Mutating an antibody Fv against a beta-hydroxyacyl-ACP dehydratase

Target, a beta-hydroxyacyl-ACP dehydratase from Caulobacteraceae: MTSAFTINPDHPALPGHFPGNPVAPGVVVVEHLIDALARAHPGRVCTGVRRMKFLRLLRPGETVQVSFGEAKADGITVKASVAGEPLVDGRLSLAPV

Starting Fv: VH: QVQLKESGPGLVAPSQSLSITCTVSGFPLSKAYINWVRQPPEKGLEWLGMILTTGLGLYNSALKSRLSITKDNSKSQVFLKMNSLQTDDTARYYCAMSTAYSPFAYWGQGTLVTVSA VL: NIMMTQSPSSLAVSAGEKVTMSCKSSQSLLQPFSLSYFLAWYQQKPGQSPKLLIYWASNRYSGVPDRFTGSGSGTDFTLTINSVQTEDLAVYYCHQSALLSTFGGGTKLEIK

Predicted complex (target, then binder):
């Protein structure tokens, strides 16, 4: 089952300031899902996002639980939740390392 | 300060490939998302794709089969490759930078690519 | 795929007038939250690169005059220019970046 990650509220400094954002964008979630995939399936690499639905907003400090379906030759389903509430329902493309 | 500069071929023949380089200065590329956006003459902006900090490319679904975005963090360069060019691929090609929580705050000047026999 | 539809495609006003332009996203029933956190507006003056005006639907980017106001939520968003200046002649684009970015078609603003 069972990776987890928590969104770091820290933001790299940029000229022109973007004061704290209470909501994590989709690309941040995707990068964490890719890291979780690498831990769960070390012989495989994510080559893309085939489908990604975001079912709720994600705030910094919330912990995301990640589960993967069966790894197939071309892809894997991913689900993520926060305290039992669905966050992500998606599918990542896979290839051998 | 943060600067982005595109370098490309200018003129490309139909059916050939396009290669454009975006050079990023003033911010570590390893912590940035670089986006590619094009604009045909007299038309609007079209997002082509981006590269994540992990090096994974995400692409406009309509163009995905023709696109590849890669980077070299040590050179602070992002590379756009587009295959099978046709005349309607004539556009100004921009790179633009975002971070984890930002939209596109920094844009290059763009480089014009003309696809013509 | 989230499509962004802007209206009107163009408009012309006198300096000092108030301008409102619309951006509407296509939203599937499977996205139950607002795009506000992923919605931006850009200004592109003739011959220039786009410049960020508004982020997260309603926040002005650094250096953007107070006459520019972003509003809206869900799938319906508005850019308002309270008292248009001659230098505001530009095309204005909305942009969503929830995951895969999409730009609207643009609204061209002309000053009479």
């Amino acid at each position: 089952m069972t990776s987890a990650f928590t969104i770091n509220p820290d933001h790299p400094a940029l000229p022109g300031h973007f004061p704290g954002n209470p909501v994590a964008p989709g690309v941040v979630v995707v990068e964490h899902l890719i890291d979780a995939l690498a831990r769960a399936h070390p012989g495989r690499v994510c080559t893309g996002v085939r489908r990604m639905k975001f079912l709720r907003l994600l705030r910094p400090g919330e912990t995301v639980q990640v589960s993967f379906g069966e790894a197939k030759a071309d892809g894997i389903t991913v689900k993520a939740s926060v305290a039992g509430e669905p966050l992500v329902d998606g599918r990542l493309s896979l290839a051998p390392v | 300060q943060v600067q982005l500069k595109e370098s490309g071929p200018g003129l490309v023949a139909p059916s050939q490939s396009l290669s454009i380089t975006c050079t990023v200065s003033g911010f570590p590329l390893s912590k940035a998302y670089i986006n590619w956006v094009r604009q045909p003459p007299e038309k609007g902006l079209e997002w082509l794709g981006m590269i994540l900090t992990t090096g994974l490319g995400l692409y406009n679904s309509a163009l995905k089969s023709r696109l590849s975005i890669t980077k070299d963090n040590s050179k602070s360069q992002v590379f756009l490759k587009m295959n099978s060019l046709q005349t309607d691929d004539t556009a100004r090609y921009y790179c633009a930078m975002s971070t984890a929580y930002s939209p596109f705050a920094y844009w290059g000047q763009g480089t014009l690519v003309t696809v013509s026999a | 795929n989230i499509m962004m539809t802007q209206s009107p495609s163009s408009l012309a006003v006198s300096a000092g007038e108030k301008v409102t332009m619309s951006c509407k996203s296509s939203q599937s029933l499977l996205q139950p939250f607002s795009l506000s956190y992923f919605l931006a507006w850009y200004q592109q003056k003739p011959g220039q690169s786009p410049k960020l005006l508004i982020y997260w639907a309603s926040n002005r980017y650094s250096g953007v005059p107070d006459r520019f106001t972003g509003s809206g939520s869900g799938t319906d968003f508005t850019l308002t220019i309270n008292s248009v200046q001659t230098e505001d002649l530009a095309v204005y684009y909305c942009h969503q970046s929830a995951l895969l970015s999409t730009f609207g078609g643009g609204t061209k603003l002309e000053i009479k």

Antibody residues carry the prefix VH or VL, and residues without one belong to the target. Numbering is sequential along each chain.

The site included a helix bearing V27, E31 and I34, which faced CDR-H2. The loop before it, roughly N8 to P25, met CDR-H3 and several VL aromatics. CDR-L3 sat at the start of the helix, by G26, while CDR-L1 reached K53, R56 and L57. All structures and outcomes described here were predicted computationally, and none was checked by experiment. Each mutant was built on the best design so far, called the incumbent, and compared with it.

Mutant 1. With VH T53->S + VH T99->N + VL F38->A, computed binding went down. VH S53 kept a hydrogen bond to E31 but lost threonine's packing and backbone hydrogen bond there. VH N99 gained a hydrogen bond to the P12 backbone, whereas VL A38 no longer reached P25. The lost packing may have outweighed the new bond, although no single mutation could be blamed.

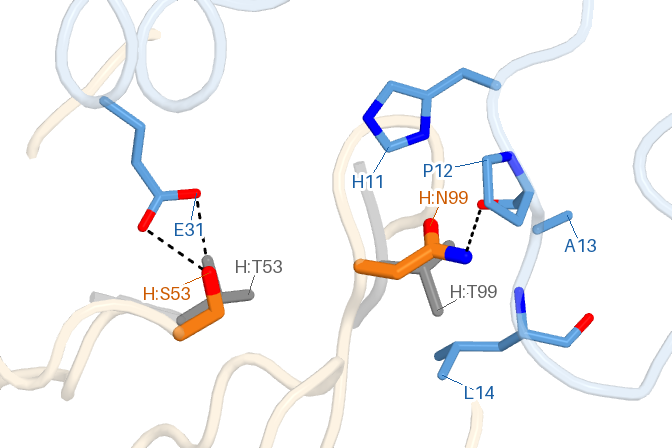
VH T99->N and VH T53->S near P12, A13, L14 and E31, with old side chains gray, new ones orange and target residues blue. In every panel, a dashed line is a polar contact in that particular model; the description keeps to bonds found in a majority of the models.

Mutant 2. VH T53->R increased predicted affinity and became the incumbent. In CDR-H2, arginine preserved the backbone hydrogen bond and packing against E31, and replaced threonine's side-chain hydrogen bond with a salt bridge. Neighboring VH T54 lost a hydrogen bond to the same glutamate. Either the complementary charge or the longer side chain could have accounted for the gain.

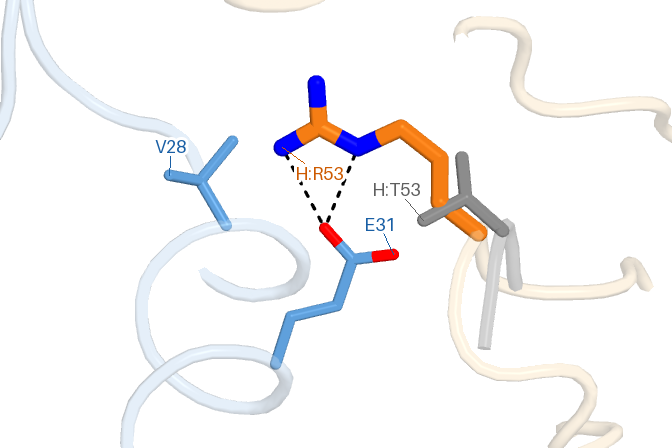
VH T53->R beside target residues V28 and E31.

Mutant 3. VL A98->P, in CDR-L3, ranked lower than the incumbent. Alanine had formed a backbone-to-backbone hydrogen bond with G26, which proline exchanged for contact with V27. Proline has no amide hydrogen and restricts backbone geometry, so it probably suited this pairing poorly. VH M50 and VH L52 also lost touch with V27.

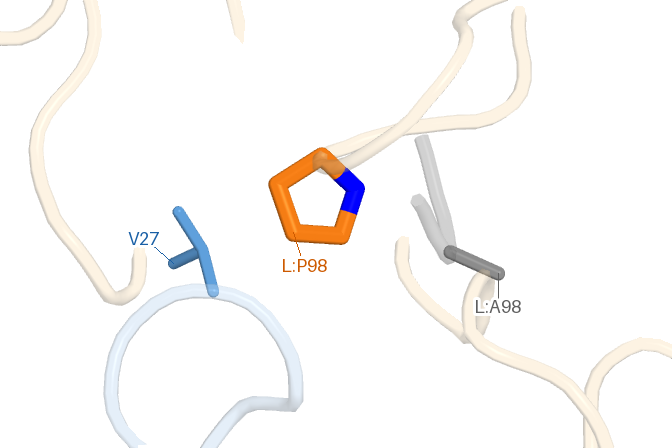
VL A98->P next to V27, with the old binder superimposed on the new pose.

Mutant 4. VH T99->K + VH Y101->M + VL S97->M gave a poorer predicted binder. In CDR-H3, methionine still lay against P22, V23 and P25, but lacked tyrosine's hydrogen bond to the N8 backbone and its contacts with D10, A24 and P60. The other mutated positions had little contact before or after, and the cost could not be assigned to any one change.

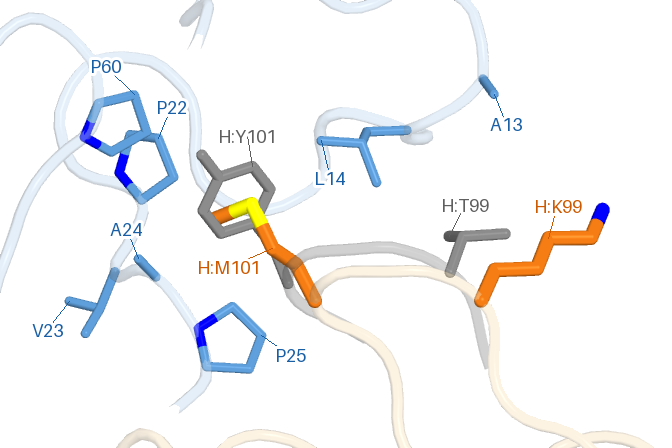
VH Y101->M and VH T99->K among A13, L14, P22, V23 and P25.

Mutant 5. VH Y101->W left computed binding about the same and was not kept. The larger ring added I7 and P9 to the surface tyrosine had covered, and a backbone hydrogen bond to D10 replaced the bond to N8. Covering more of this loop brought no evident benefit.

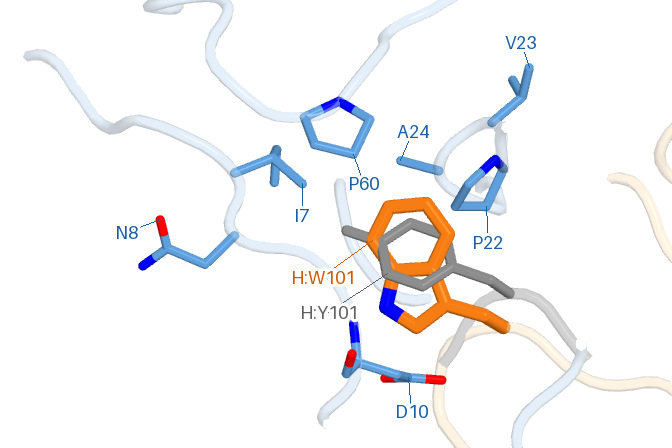
VH Y101->W with I7, N8, D10, P22 and P60.

Mutant 6. VH Y101->A ranked level with the incumbent, which stayed in place. Alanine only grazed P25, giving up both the ring's broad packing and the hydrogen bond to N8. The contacts did not explain this tolerance, which suggested that the tyrosine contributed less than its many neighbors implied.

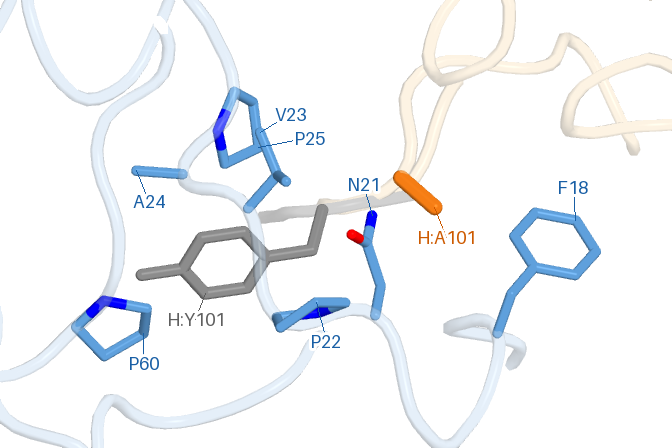
VH Y101->A facing F18, the N21 to P25 stretch and P60.

Mutant 7. VH L52->I + VH S102->I + VL L99->F was superior by the score, and all three mutations were carried forward. VL F99 retained leucine's contacts with G26, V27 and M52 and extended to V30 and F54. VH I52 touched V27 and E31 as leucine had, while VH I102 met L14 where serine had met F18. Filling the hydrophobic patch between helix and strand with an aromatic ring was a plausible source of the gain, but that mutation was not tested alone.

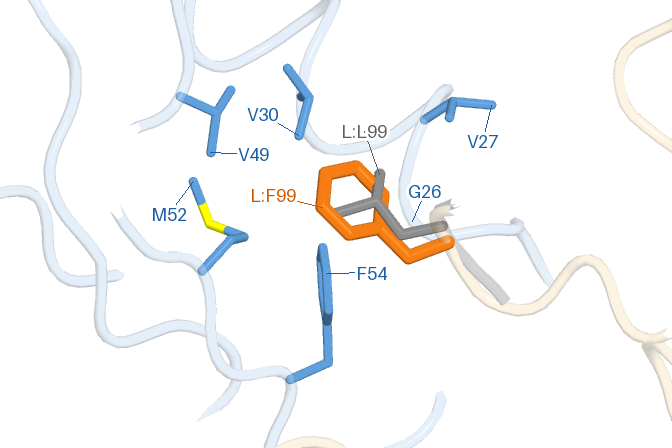
VL L99->F amid G26, V27, V30, M52 and F54.

Mutant 8. After VL S34->Y, predicted affinity was essentially unchanged, so serine stayed. This CDR-L1 position went from brushing L57 to resting against it, but neighboring VL F33 lost R56 and VL F38 lost L57. The loop appeared to have redistributed its contacts without a net gain.

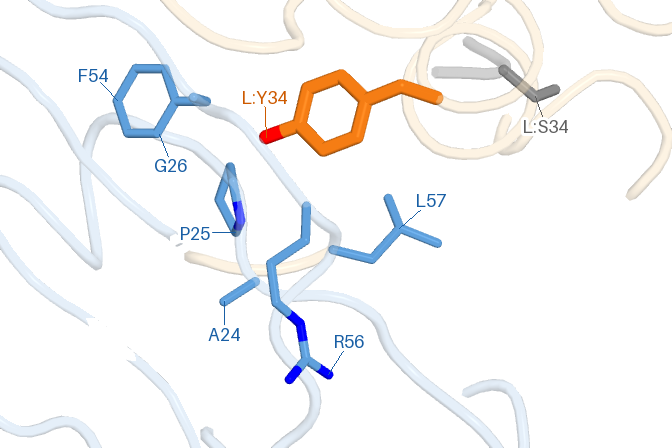
VL S34->Y near F54, R56 and L57.

Mutant 9. VH Y106->V + VL F33->L + VL Y55->T ranked about equal to the incumbent and was not adopted. VL L33 preserved the contacts with F54, R56 and L57, suggesting that an aliphatic side chain could stand in for the ring. VH V106 gave up only marginal contacts. In the framework, VL T55 lost tyrosine's hydrogen bond to the H17 backbone and its contact with P19, at no apparent cost in this combination.

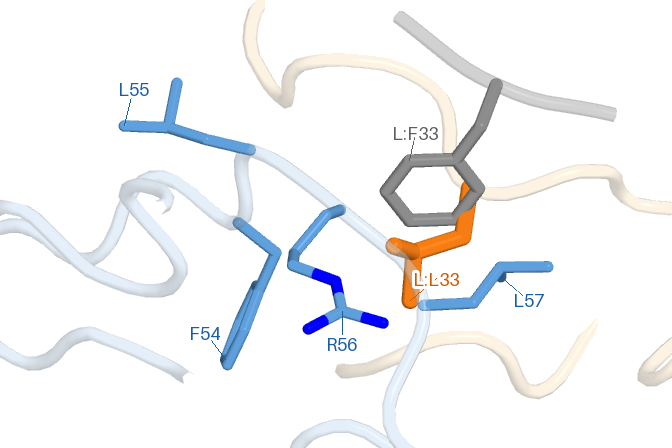
VL F33->L alongside F54, L55, R56 and L57.

Mutant 10. VH Y101->W, now made on the incumbent from mutant 7, was neither a better nor a poorer predicted binder. Tryptophan gained I7, F18, A24 and P60 but let go of P25, and VH I102 lost L14. As before, extra bulk here did not help, and tyrosine was retained.

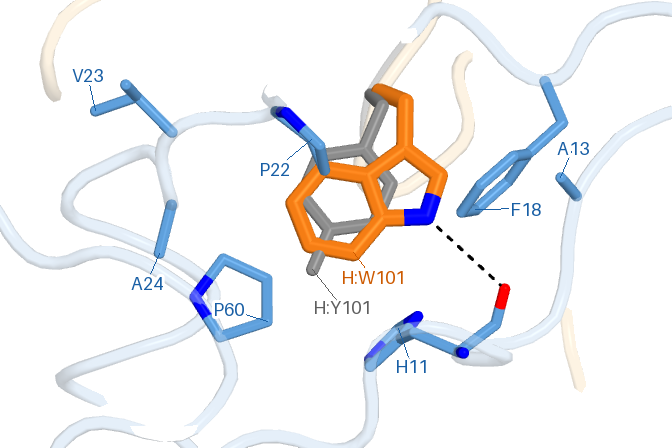
VH Y101->W among H11, F18, P22, V23, A24 and P60.

Mutant 11. With VH T54->S + VH Y106->R + VL Q31->I, computed binding held steady and the incumbent remained. VH S54 lost threonine's contact with I34 and scarcely reached E31. Meanwhile, glancing contacts became closer ones for VH R106, at L14 and P15, and for VL I31, at F54. These changes may have cancelled, or each may have mattered little.

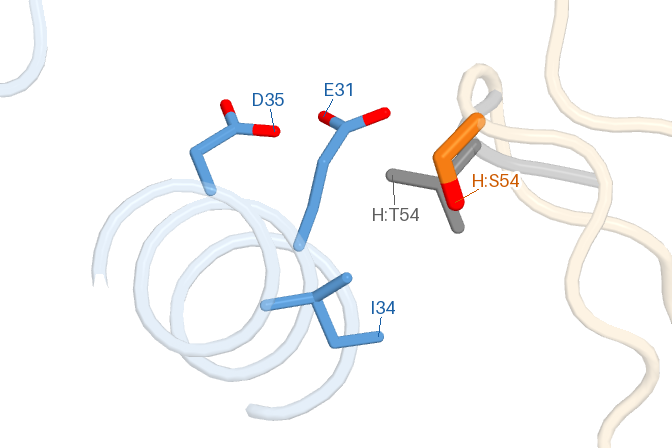
VH T54->S beside E31, I34 and D35.

Mutant 12. VL F38->R decreased predicted affinity. The CDR-L1 phenylalanine had lain against V23, A24, P25 and L57, of which arginine kept only P25. Nearby, VH Y101, VL Y55 and VL W56 also lost contacts with the target loop. A flexible, charged side chain was probably a poor match for this nonpolar surface, and the result echoed mutant 1, in which the same ring was removed.

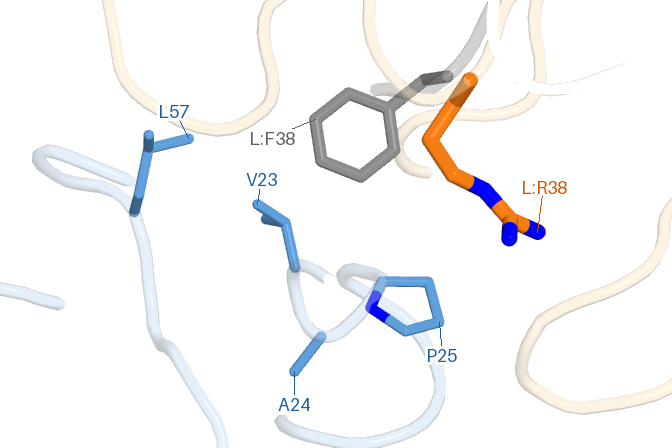
VL F38->R facing V23, A24, P25 and L57.

Mutant 13. VH L58->A + VL F33->N + VL W56->L ranked far lower. VH A58 no longer reached V49, and VL N33 lost the whole patch of F54, R56 and L57. VL L56 touched V23 in place of P19, N21 and P22. Since leucine had been tolerated at VL 33, the polar asparagine was a reasonable suspect, but either of the other mutations could have contributed.

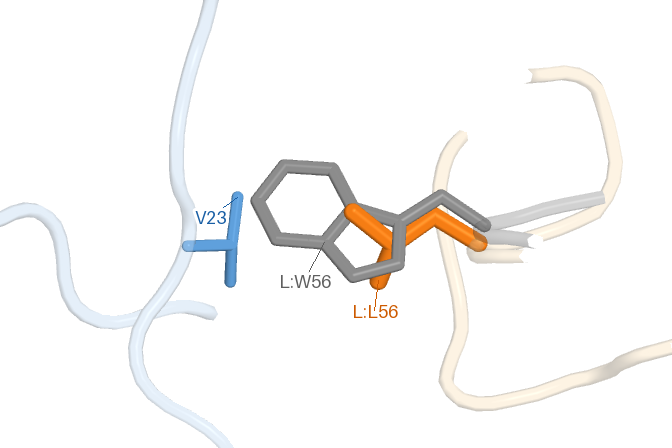
VL W56->L near V23, with the old binder superimposed on the new pose.

Mutant 14. VL N59->Y made no appreciable difference to computed binding and was set aside. In CDR-L2, tyrosine settled against P19, which asparagine had only skimmed, and VH I102 shifted from L14 to F18. Aromatic rings often pair well with proline, but this pairing seemed to add little.

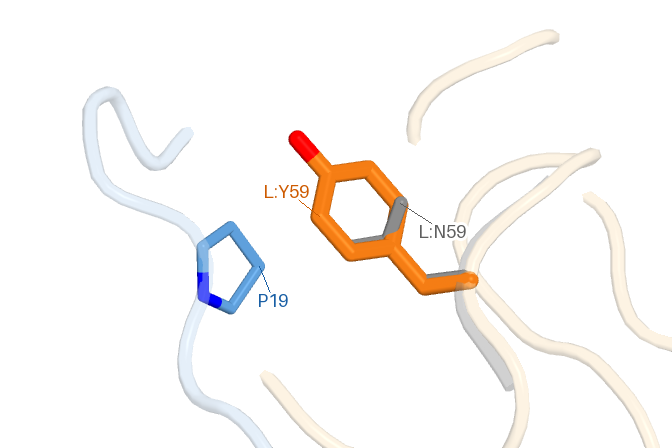
VL N59->Y next to target residue P19.

Mutant 15. The reversion VH I102->S was comparable by the score, and the incumbent kept its isoleucine. Serine returned to F18 and gave up the contact with L14. This suggested that the gain in mutant 7 had come mainly from VH L52->I, VL L99->F or both.

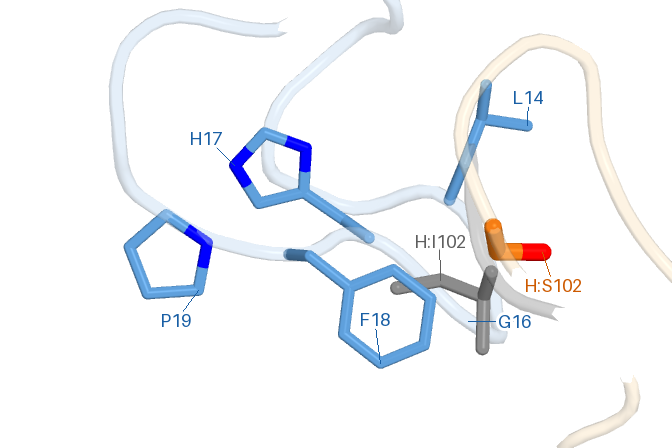
VH I102->S with L14, G16, H17, F18 and P19.

Mutant 16. VH I52->Y produced a much poorer predicted binder. Tyrosine kept V27 and E31 and added V30 and I34, yet VH Y33 lost V27, VH T54 lost E31 and VL F33 lost R56. The bulky ring may have crowded the helix and displaced its neighbors, where leucine and isoleucine had fitted.

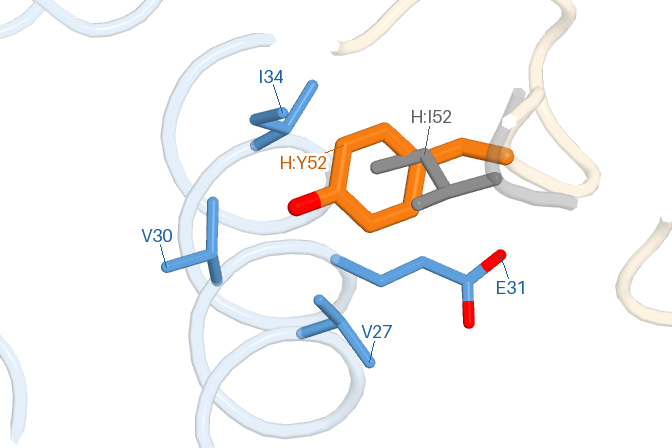
VH I52->Y against V27, V30, E31 and I34.

Mutant 17. Predicted affinity hardly moved with VH R53->L, so arginine stayed. Leucine lost the salt bridge to E31 while preserving the packing and backbone hydrogen bond. Charge therefore seemed dispensable, at least in this background, and the gain over threonine in mutant 2 may have owed more to a longer side chain lying against E31.

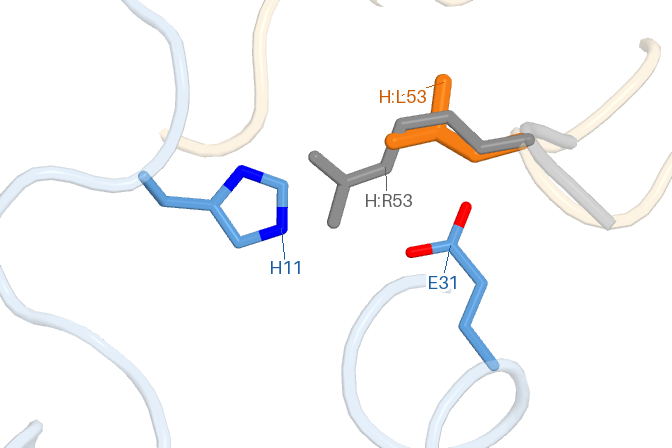
VH R53->L with target residues H11 and E31.

Mutant 18. VH T54->L + VL Q31->I + VL W56->V ranked alongside the incumbent and did not replace it. VH L54 added contact with D35 and a backbone hydrogen bond to E31, and VL I31 moved closer to F54. VL V56 kept P19 and exchanged N21 and P22 for F18. Losses elsewhere at V27 and I34 may have offset the gains. The tryptophan, at least in this combination, was replaceable.

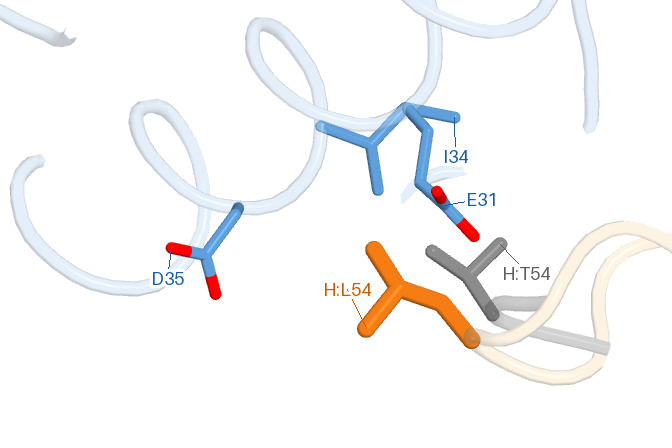
VH T54->L beside E31, I34 and D35.

The best design overall was mutant 7, which carried VH L52->I + VH T53->R + VH S102->I + VL L99->F relative to the start. It ranked far higher than the starting Fv, and its interface was predicted with confidence.

Final Fv: VH: QVQLKESGPGLVAPSQSLSITCTVSGFPLSKAYINWVRQPPEKGLEWLGMIIRTGLGLYNSALKSRLSITKDNSKSQVFLKMNSLQTDDTARYYCAMSTAYIPFAYWGQGTLVTVSA VL: NIMMTQSPSSLAVSAGEKVTMSCKSSQSLLQPFSLSYFLAWYQQKPGQSPKLLIYWASNRYSGVPDRFTGSGSGTDFTLTINSVQTEDLAVYYCHQSAFLSTFGGGTKLEIK

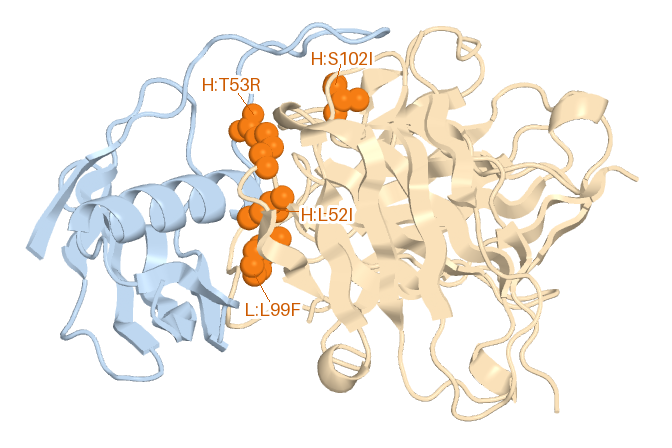
The whole final complex, with the target pale blue, the binder pale orange and side chains that differ from the start as orange spheres.

The predictions favored a binder that fitted the target helix closely and covered the nonpolar surface beside it. At E31, they preferred a longer side chain at VH 53, with arginine and leucine serving about equally. VH 52 suited a medium-sized aliphatic residue against V27 and E31. In VL, they favored phenylalanine at position 38 over V23, A24, P25 and L57, and a residue at position 98 able to keep the backbone hydrogen bond with G26. Phenylalanine at VL 99, reaching V30 and F54, and a hydrophobic residue at VL 33 also appeared useful, though that evidence came only from combined mutations.

The changes to avoid, by these predictions, were tyrosine at VH 52, proline at VL 98 and arginine at VL 38, along with the combination VH L58->A + VL F33->N + VL W56->L. VH 101 accepted both alanine and tryptophan, VH 102 accepted serine or isoleucine, and new rings at VL 34 and VL 59 brought no gain. Predicted affinity seemed to depend more on fit around the helix and its adjoining hydrophobic patch than on adding contacts along the target's loops.